The target is a HEPN domain-containing protein; HEPN domains are built mainly from alpha helices. The binder is a 63-residue minibinder, whose starting design presents two helices to the target. Everything reported here, structures and outcomes alike, is a model's prediction and not a laboratory measurement.

Target sequence: MSIDPTIILIKRAELIKSIAEQHKNNSLYFLDGAKTMLNSNTPLLAVLLGYFAMEHKANQLLALNGYKVESHICTQLGLSRLLKKKELARKISEVFQERQTIGYRMFLKQSEEEQRHAKKIIEENIIPFIQEIDALIKLETMKL
Starting binder sequence: MTKEEIDKVLSLFYKFIARAAEEASRSSSSGSSSRSFYSEARDDFEKELRKYFKKARKEEKKQ

The site on the target is mostly helical and largely greasy. Leu44, Leu45, Leu48, Leu49 and Phe52 form a hydrophobic stretch, with Tyr29, Phe30 and Met37 nearby and Gly103, Tyr104 and Phe107 in another patch. Charge is sparse but present: target Arg99 is positive and target Glu55 negative. In the starting model, binder helix 1 lies over Met37 and Leu45, while helix 2 runs from Tyr104 past Leu48 to Tyr29. Each mutant below is compared with the parent sequence, meaning the best design so far.

The first mutant carries Val9→Leu, Phe16→Trp, Tyr38→Trp and Phe45→Tyr. How does it compare with the starting design?

Prediction: It is far inferior by the score, so the parent sequence stays. In the parent, binder Tyr38 packs on target Gly103, Tyr104 and Phe107 and hydrogen-bonds to the backbone of the first two. Val9 rests on target Met37 and Leu45, and Phe45 on Leu45 and Leu48. The mutant's modelled pose is too uncertain to show what replaces these contacts. Added bulk at several positions may be the problem, but the four mutations can't be separated.

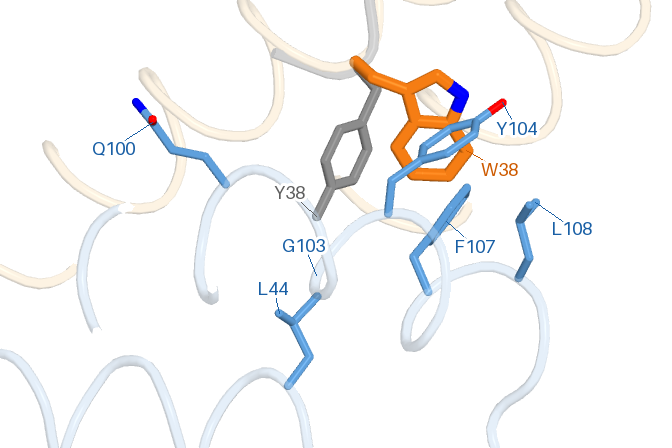
Binder Tyr38→Trp, old side chain gray and new one orange, laid onto the earlier pose near target Gly103, Tyr104 and Phe107 in blue. Here and below, any dashes link polar atoms that lie close in one sampled model; the description keeps to bonds found in a majority of the models.

Next come Ser34→Phe and Arg35→Lys, neighbors at the start of helix 2. Do they help?

Prediction: This mutant is superior by the score, and both mutations enter the parent sequence. Ser34 makes a hydrogen bond to target Tyr104; Phe34 instead packs on Tyr104 and Phe107. Lys35 lies against Tyr104, which Arg35 hardly reaches. A plausible reason is that an aromatic side chain suits this aromatic patch better than a small polar one.

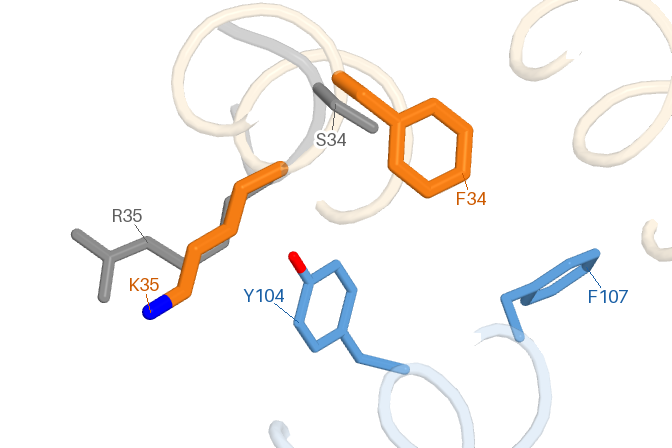
Binder Ser34→Phe and Arg35→Lys beside target Tyr104 and Phe107.

What happens with Tyr38→Val and Phe45→Trp together?

Prediction: By the score the mutant is far inferior, and the parent sequence is kept. Tyr38 still holds target Gly103, Tyr104 and Phe107, and Phe45 packs on target Leu45. The new contacts can't be read with confidence. Valine has neither the ring nor the hydroxyl of tyrosine, which may matter here, though Trp45 could share the blame.

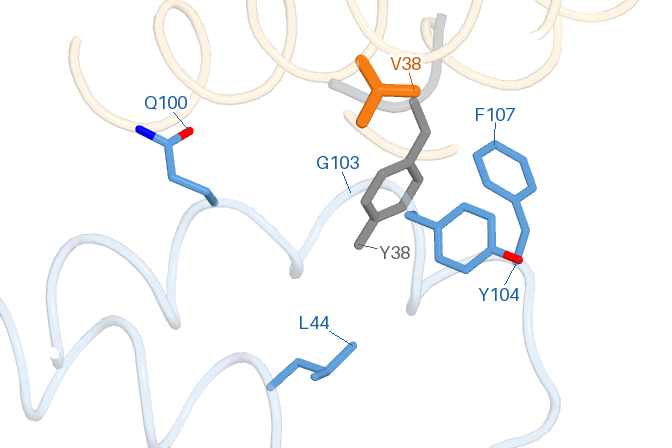
Binder Tyr38→Val near target Gly103, Tyr104 and Phe107.

Consider Leu12→Lys and Ala24→Arg, both on helix 1. Neither parent residue has a lasting contact with the target. Does the pair matter?

Prediction: It does: the mutant is inferior by the score, and by a wide margin. The parent sequence is unchanged. Target contacts don't explain this result, and the mutant has no reliable pose to consult. One possibility is that a charge in place of greasy Leu12 disturbs the binder itself.

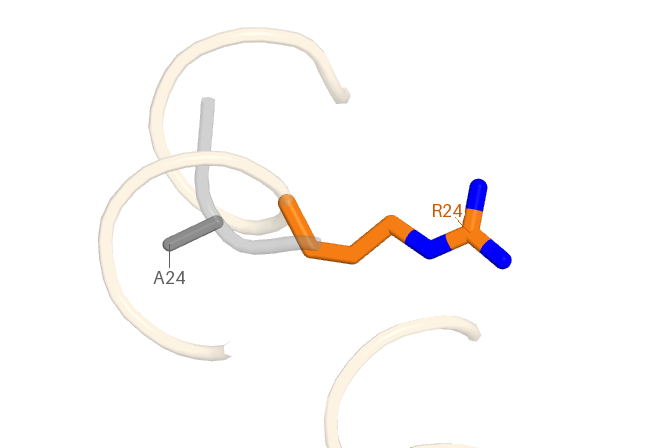
Binder Ala24→Arg laid onto the earlier pose, with no target residue close enough to be drawn.

Now Arg42→Leu and Leu49→Arg, which remove a charge from one place on helix 2 and add one at another. Better or worse?

Prediction: Far inferior by the score; neither mutation is kept. Arg42 sits near the like charge of target Arg99, yet it packs on target Gln100 and hydrogen-bonds to its backbone. Leu49 packs on target Leu48. The modelled mutant gives no dependable contacts. A charged side chain facing greasy Leu48 is a likely burden, but the pair does not show what Leu42 does alone.

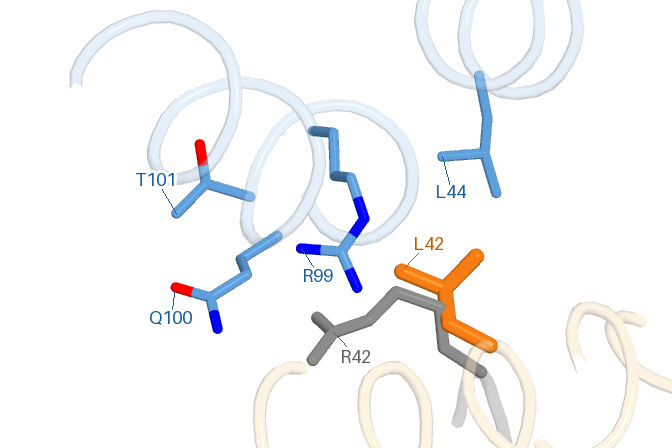
Binder Arg42→Leu laid onto the earlier pose near target Arg99 and Gln100.

How does a mutant with Ile6→Arg, Phe45→Val, Glu46→Phe and Arg50→Lys fare?

Prediction: The score puts it far behind, so it is inferior and the parent sequence stands. Ile6 packs on target Thr36 and Met37, and Phe45 on Leu45. Glu46 forms a salt bridge with target Arg99, and Arg50 forms one with target Glu55. No trustworthy pose shows the replacements. Phe46 cannot pair with Arg99's charge, which may contribute to the fall.

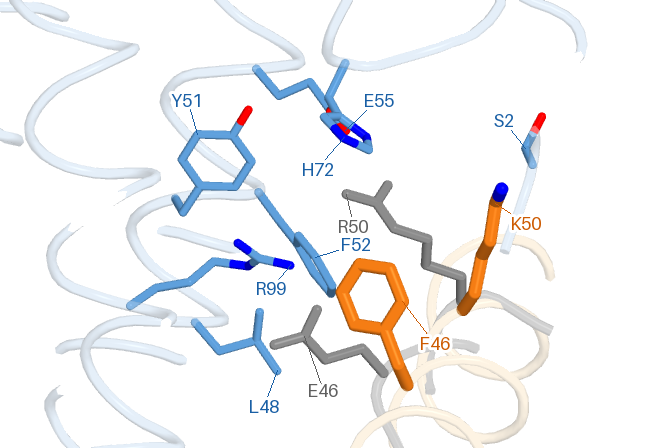
Binder Arg50→Lys and Glu46→Phe laid onto the earlier pose near target Phe52, Glu55 and Arg99.

Phe13→Asn, Ala21→Arg, Glu46→Arg and Arg57→Pro are combined next. What is the outcome?

Prediction: Far inferior by the score, and none is carried forward. Phe13 packs on target Thr42, Leu44 and Leu45; Ala21 only grazes Phe107. Arg57 hydrogen-bonds to target Asn26 and packs on Tyr29. The mutant's own contacts remain unclear. Arg46 would set positive charge against positive Arg99, one reasonable cause among four mutations.

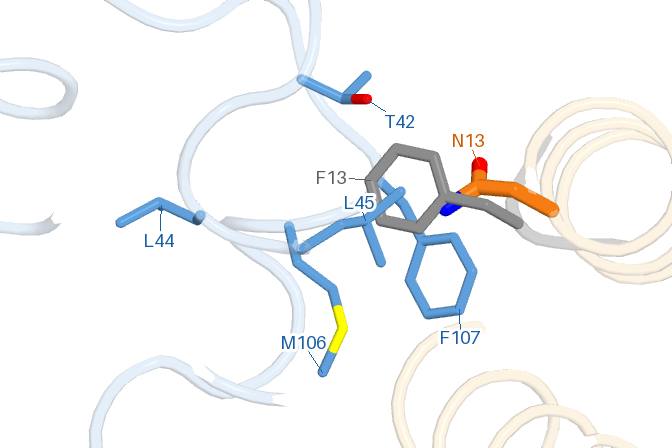
Binder Phe13→Asn near target Thr42, Leu44 and Leu45.

Arg50→Met and Lys61→Leu both replace a positive charge with a greasy side chain. Is that an advantage?

Prediction: No, the mutant is inferior by the score, and the parent sequence remains. Arg50 packs on target Phe52 and pairs with Glu55. In the mutant the binder adopts a different pose, with Met50 against target Asn26, Tyr29 and Phe30, while Leu61 loses Lys61's contact with Gln22. Methionine has no charge to offer Glu55, a likely part of the loss.

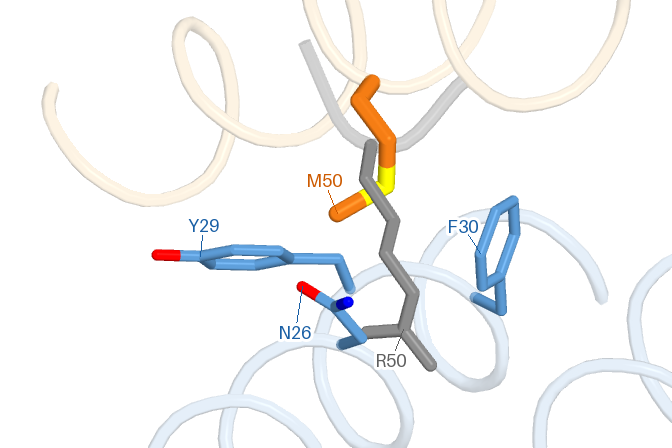
Binder Arg50→Met, with the old binder laid onto the new pose, near target Asn26, Tyr29 and Phe30.

What of Phe16→Thr, Arg42→Lys, Glu46→Pro and Arg57→Lys?

Prediction: Again the mutant is far inferior by the score, leaving the parent sequence as it was. Phe16 packs on target Leu44, Arg42 holds Gln100, Glu46 pairs with Arg99, and Arg57 reaches Asn26 and Tyr29. Their replacements have no clear modelled placement. Proline tends to disrupt a helix, so Pro46 is a suspect, though not an isolated one.

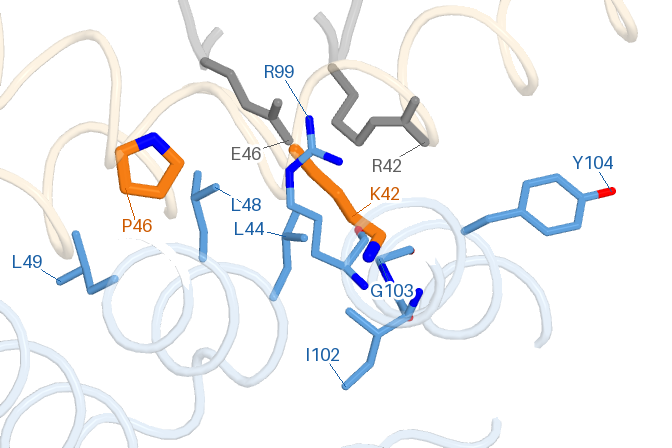
Binder Arg42→Lys and Glu46→Pro laid onto the earlier pose near target Leu48 and Arg99.

A mutant takes on Phe13→Leu, Phe16→Gly, Tyr38→Met and Phe53→Thr. Which way does it go?

Prediction: It drops a long way and is inferior by the score; the parent sequence holds. Phe13 and Phe16 share target Leu44, Tyr38 covers the Gly103 to Phe107 patch, and Phe53 packs on Tyr29, Phe30, Leu49 and Phe52. The mutant's interface can't be resolved with confidence. All four mutations remove an aromatic ring, which probably costs packing.

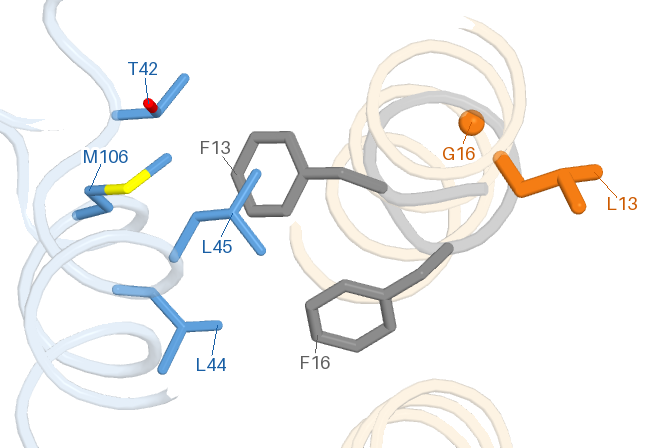
Binder Phe13→Leu and Phe16→Gly laid onto the earlier pose near target Thr42, Leu44 and Leu45.

Would Phe13→Leu, Ala21→Leu, Phe34→His and Phe45→Leu do any better against the same parent?

Prediction: By the score this mutant too is far inferior, and nothing is adopted. Phe13 contacts target Thr42, Leu44 and Leu45; Phe34 contacts Tyr104 and Phe107; Phe45 contacts Leu45. The model offers no firm picture of the new side chains. Leucine is greasy but smaller than phenylalanine and has no ring, so poorer filling is a fair inference for the group.

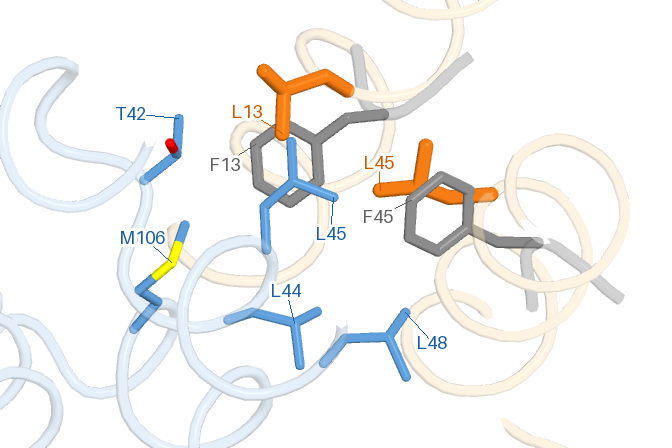
Binder Phe13→Leu and Phe45→Leu laid onto the earlier pose near target Leu44, Leu45 and Leu48.

Leu10→Gln, Lys47→Arg, Arg50→Lys and Arg57→Phe mix mild and drastic changes. Where does the mutant land?

Prediction: It lands far below the parent sequence, inferior by the score, and the parent is retained. Leu10 lightly touches target Met37, Thr42 and Leu45, and Lys47 has no lasting target contact. Arg50 pairs with Glu55, and Arg57 hydrogen-bonds to Asn26. The new arrangement is not confidently modelled. Phe57 cannot make that hydrogen bond, a possible factor only.

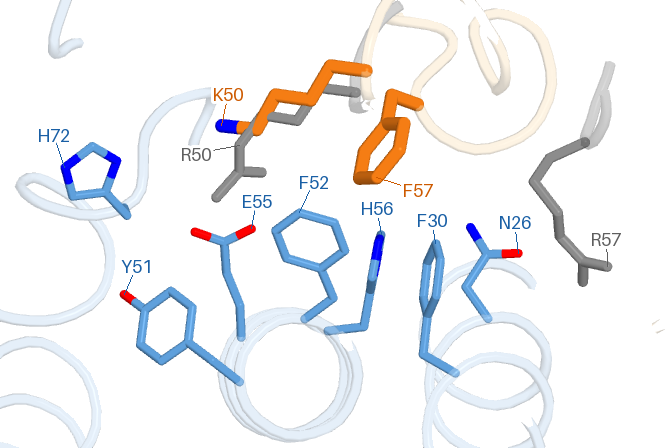
Binder Arg57→Phe and Arg50→Lys laid onto the earlier pose near target Asn26, Phe52 and Glu55.

Arg42→Leu returns, this time with Arg50→His. Does the new partner change the verdict?

Prediction: The mutant is still inferior by the score, though not drastically, and the parent sequence stays. Leu42 packs on target Leu48, Arg99 and Gln100 but gives up the hydrogen bond to Gln100's backbone. His50 merely grazes Phe52 and loses the salt bridge with Glu55. Tyr38 gains Gln100 but loses its hydrogen bond to Tyr104's backbone, and Leu49 leaves Leu48. The missing salt bridge is a likely cost.

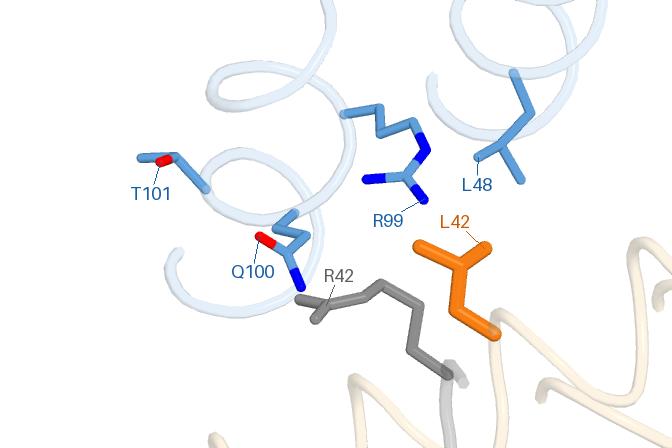
Binder Arg42→Leu near target Leu48, Arg99 and Gln100.

Arg42→Leu now appears with Glu5→Gln, Ala20→Val and Ala24→Arg. What does the score say?

Prediction: Superior, and all four mutations join the parent sequence. Gln5 keeps the hydrogen bond to target Tyr29 but not the packing, Val20 stays on Phe107, and Arg24 lightly touches Leu108. Leu42 packs on Leu44, Arg99 and Gln100. Unmutated Ser39 gains a hydrogen bond to Gln100, and Asp43 a salt bridge with Arg99. Removing Arg42's like charge near Arg99 may help, but the gain belongs to the group.

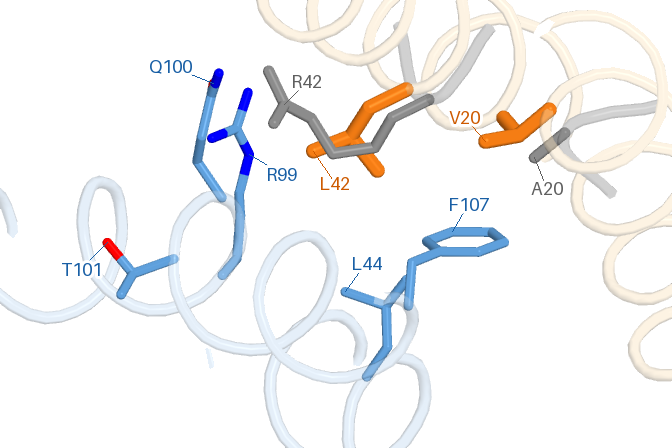
Binder Arg42→Leu and Ala20→Val near target Leu44, Arg99, Gln100 and Phe107.

Val9→Ala and Phe53→Gln are tested on this new parent. Gain or loss?

Prediction: A large loss: the mutant is far inferior by the score and is set aside. Ala9 barely reaches target Met37 and Leu45. Gln53 gains a hydrogen bond to Asn26 and keeps Tyr29 and Phe30, but loses Leu49 and Phe52. Leu10 gains Met37 and Glu46 gains Phe52, while Tyr38 loses its hydrogen bond to Tyr104's backbone and Leu49 loses Leu48. Polar glutamine is probably a poor substitute for phenylalanine in this greasy pocket.

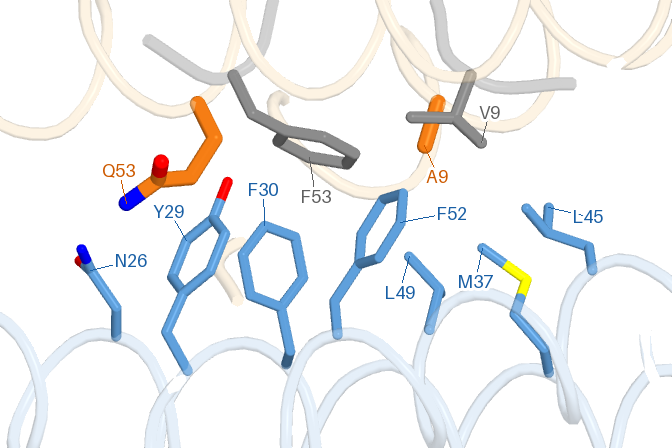
Binder Phe53→Gln and Val9→Ala near target Asn26, Tyr29, Leu45, Leu49 and Phe52.

How about Phe16→Trp with Glu60→Ser?

Prediction: The mutant is neither superior nor inferior by the score; it is about level, and the parent sequence is kept. Trp16 holds target Leu44 and adds Phe107, while Ser60 loses Glu60's faint touch on Tyr29. Leu10 gains Met37, Arg24 gains Leu108 and Leu42 gains Leu48, but Leu49 loses Leu48. Keeping a large aromatic at 16 plausibly preserves the fit, and the extra contacts bring no predicted benefit.

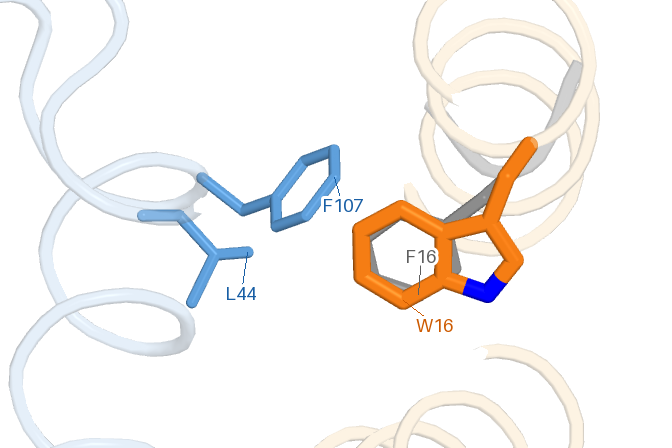
Binder Phe16→Trp near target Leu44 and Phe107.

The next mutant combines Val9→Ala, Phe13→His, Tyr38→Phe and Glu46→Asp. Does it beat the parent?

Prediction: Yes, it is superior by the score, and the four mutations are carried forward. Ala9 still packs on target Leu45, and His13 keeps Thr42 and Leu45 but not Leu44. Phe38 stays on Gly103, Tyr104 and Phe107 without the hydrogen bond. Asp46 keeps the salt bridge with Arg99 and packs on Phe52 in place of Leu48. Elsewhere, Ala21 and Arg24 gain Phe107 and Leu49 gains Leu45, while Ile17, Phe45 and Phe53 each lose a contact. Phe38's retained ring may make the lost hydroxyl affordable.

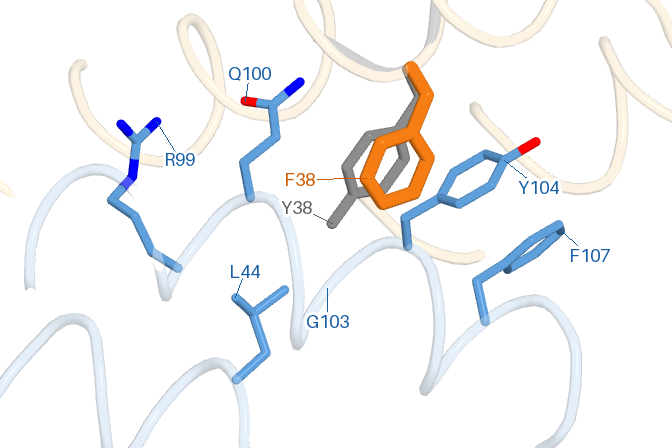
Binder Tyr38→Phe near target Gly103, Tyr104 and Phe107.

Phe16→Ile and Arg50→Leu follow, both ending in greasy, ring-free side chains. What is the result?

Prediction: The mutant is inferior by the score, again by a large margin, and the parent sequence stands. Ile16 has no lasting target contact, so Leu44 is lost. Leu50 keeps Phe52 but loses His72 and the salt bridge with Glu55. Asp46 gains Leu48, and Ala21 loses Phe107. The uncharged side chain at 50 is a likely contributor, alongside the loss at 16.

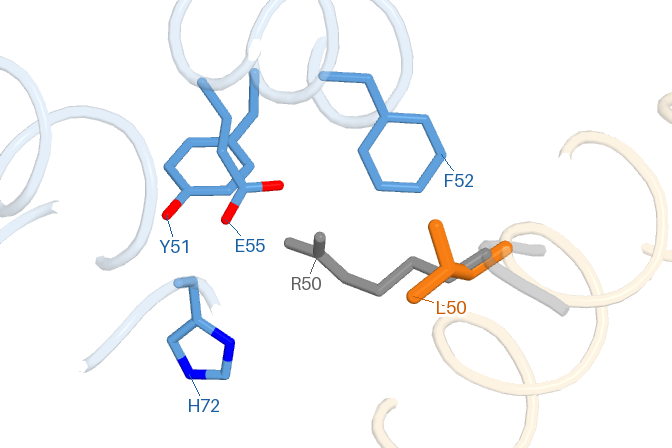
Binder Arg50→Leu near target Phe52, Glu55 and His72.

What do Ala9→Val, Arg24→Trp, Lys35→Gln and Arg50→His do together?

Prediction: They make the mutant inferior by the score, and the parent sequence remains. Val9 stays on target Leu45 and Gln35 on Tyr104, while Trp24 keeps Phe107 and adds Leu108. Phe53 gains Leu49 and Phe52. His50 keeps Phe52 but loses His72 and the salt bridge with Glu55. That lost charge pairing may outweigh the added packing, although four mutations change at once.

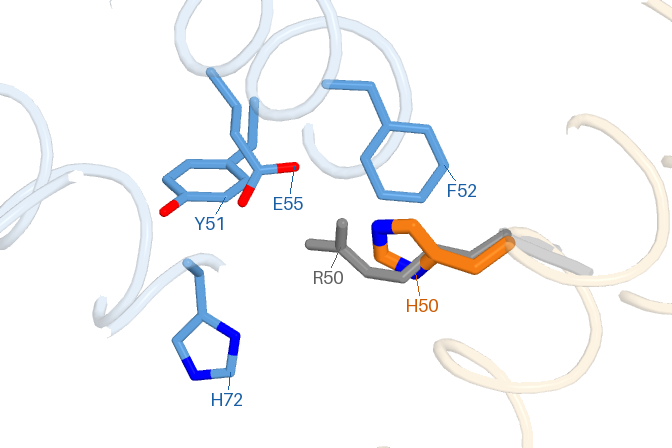
Binder Arg50→His near target Phe52, Glu55 and His72.

The best design is therefore the parent sequence from the Val9→Ala, Phe13→His, Tyr38→Phe and Glu46→Asp mutant, which also carries the six earlier accepted mutations. It is far superior to the starting design by the score, and its modelled interface is confident.

Final binder sequence: MTKEQIDKALSLHYKFIARVAEERSRSSSSGSSFKSFFSEALDDFDKELRKYFKKARKEEKKQ

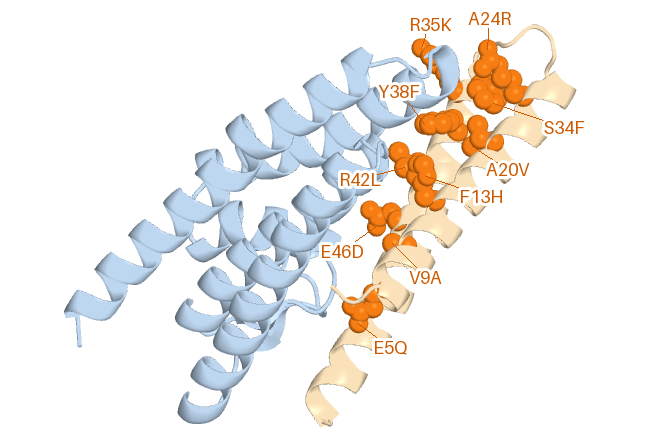
The whole final complex, target pale blue and binder pale orange, with side chains that differ from the start as orange spheres.

What does this target want from a binder? The predictions favor aromatic side chains at 34 and 38 against target Tyr104 and Phe107. At 38, phenylalanine is accepted in a group, while tryptophan, valine and methionine appear only in failing groups. Position 16 favors a large aromatic to cover Leu44: tryptophan roughly matches phenylalanine in one pairing, and isoleucine, threonine and glycine sit in much poorer mutants. Phenylalanine at 45 and 53 is also best kept, since every mutant that changes either one falls far behind.

Charge matters in a few places. An acid at 46 suits target Arg99, with aspartate accepted and phenylalanine, arginine and proline found only in losing groups. Arginine at 50 suits Glu55 and Phe52; lysine, methionine, histidine and leucine all occur in inferior mutants. Arg57, which reaches Asn26 and Tyr29, is likewise worth keeping. Leucine at 42 does well in one group but not in two others, so its value depends on its companions. What to avoid, with doubt wherever mutations came together, is charge facing the leucine stretch, losing the aromatics, and trading Arg50's salt bridge for more grease.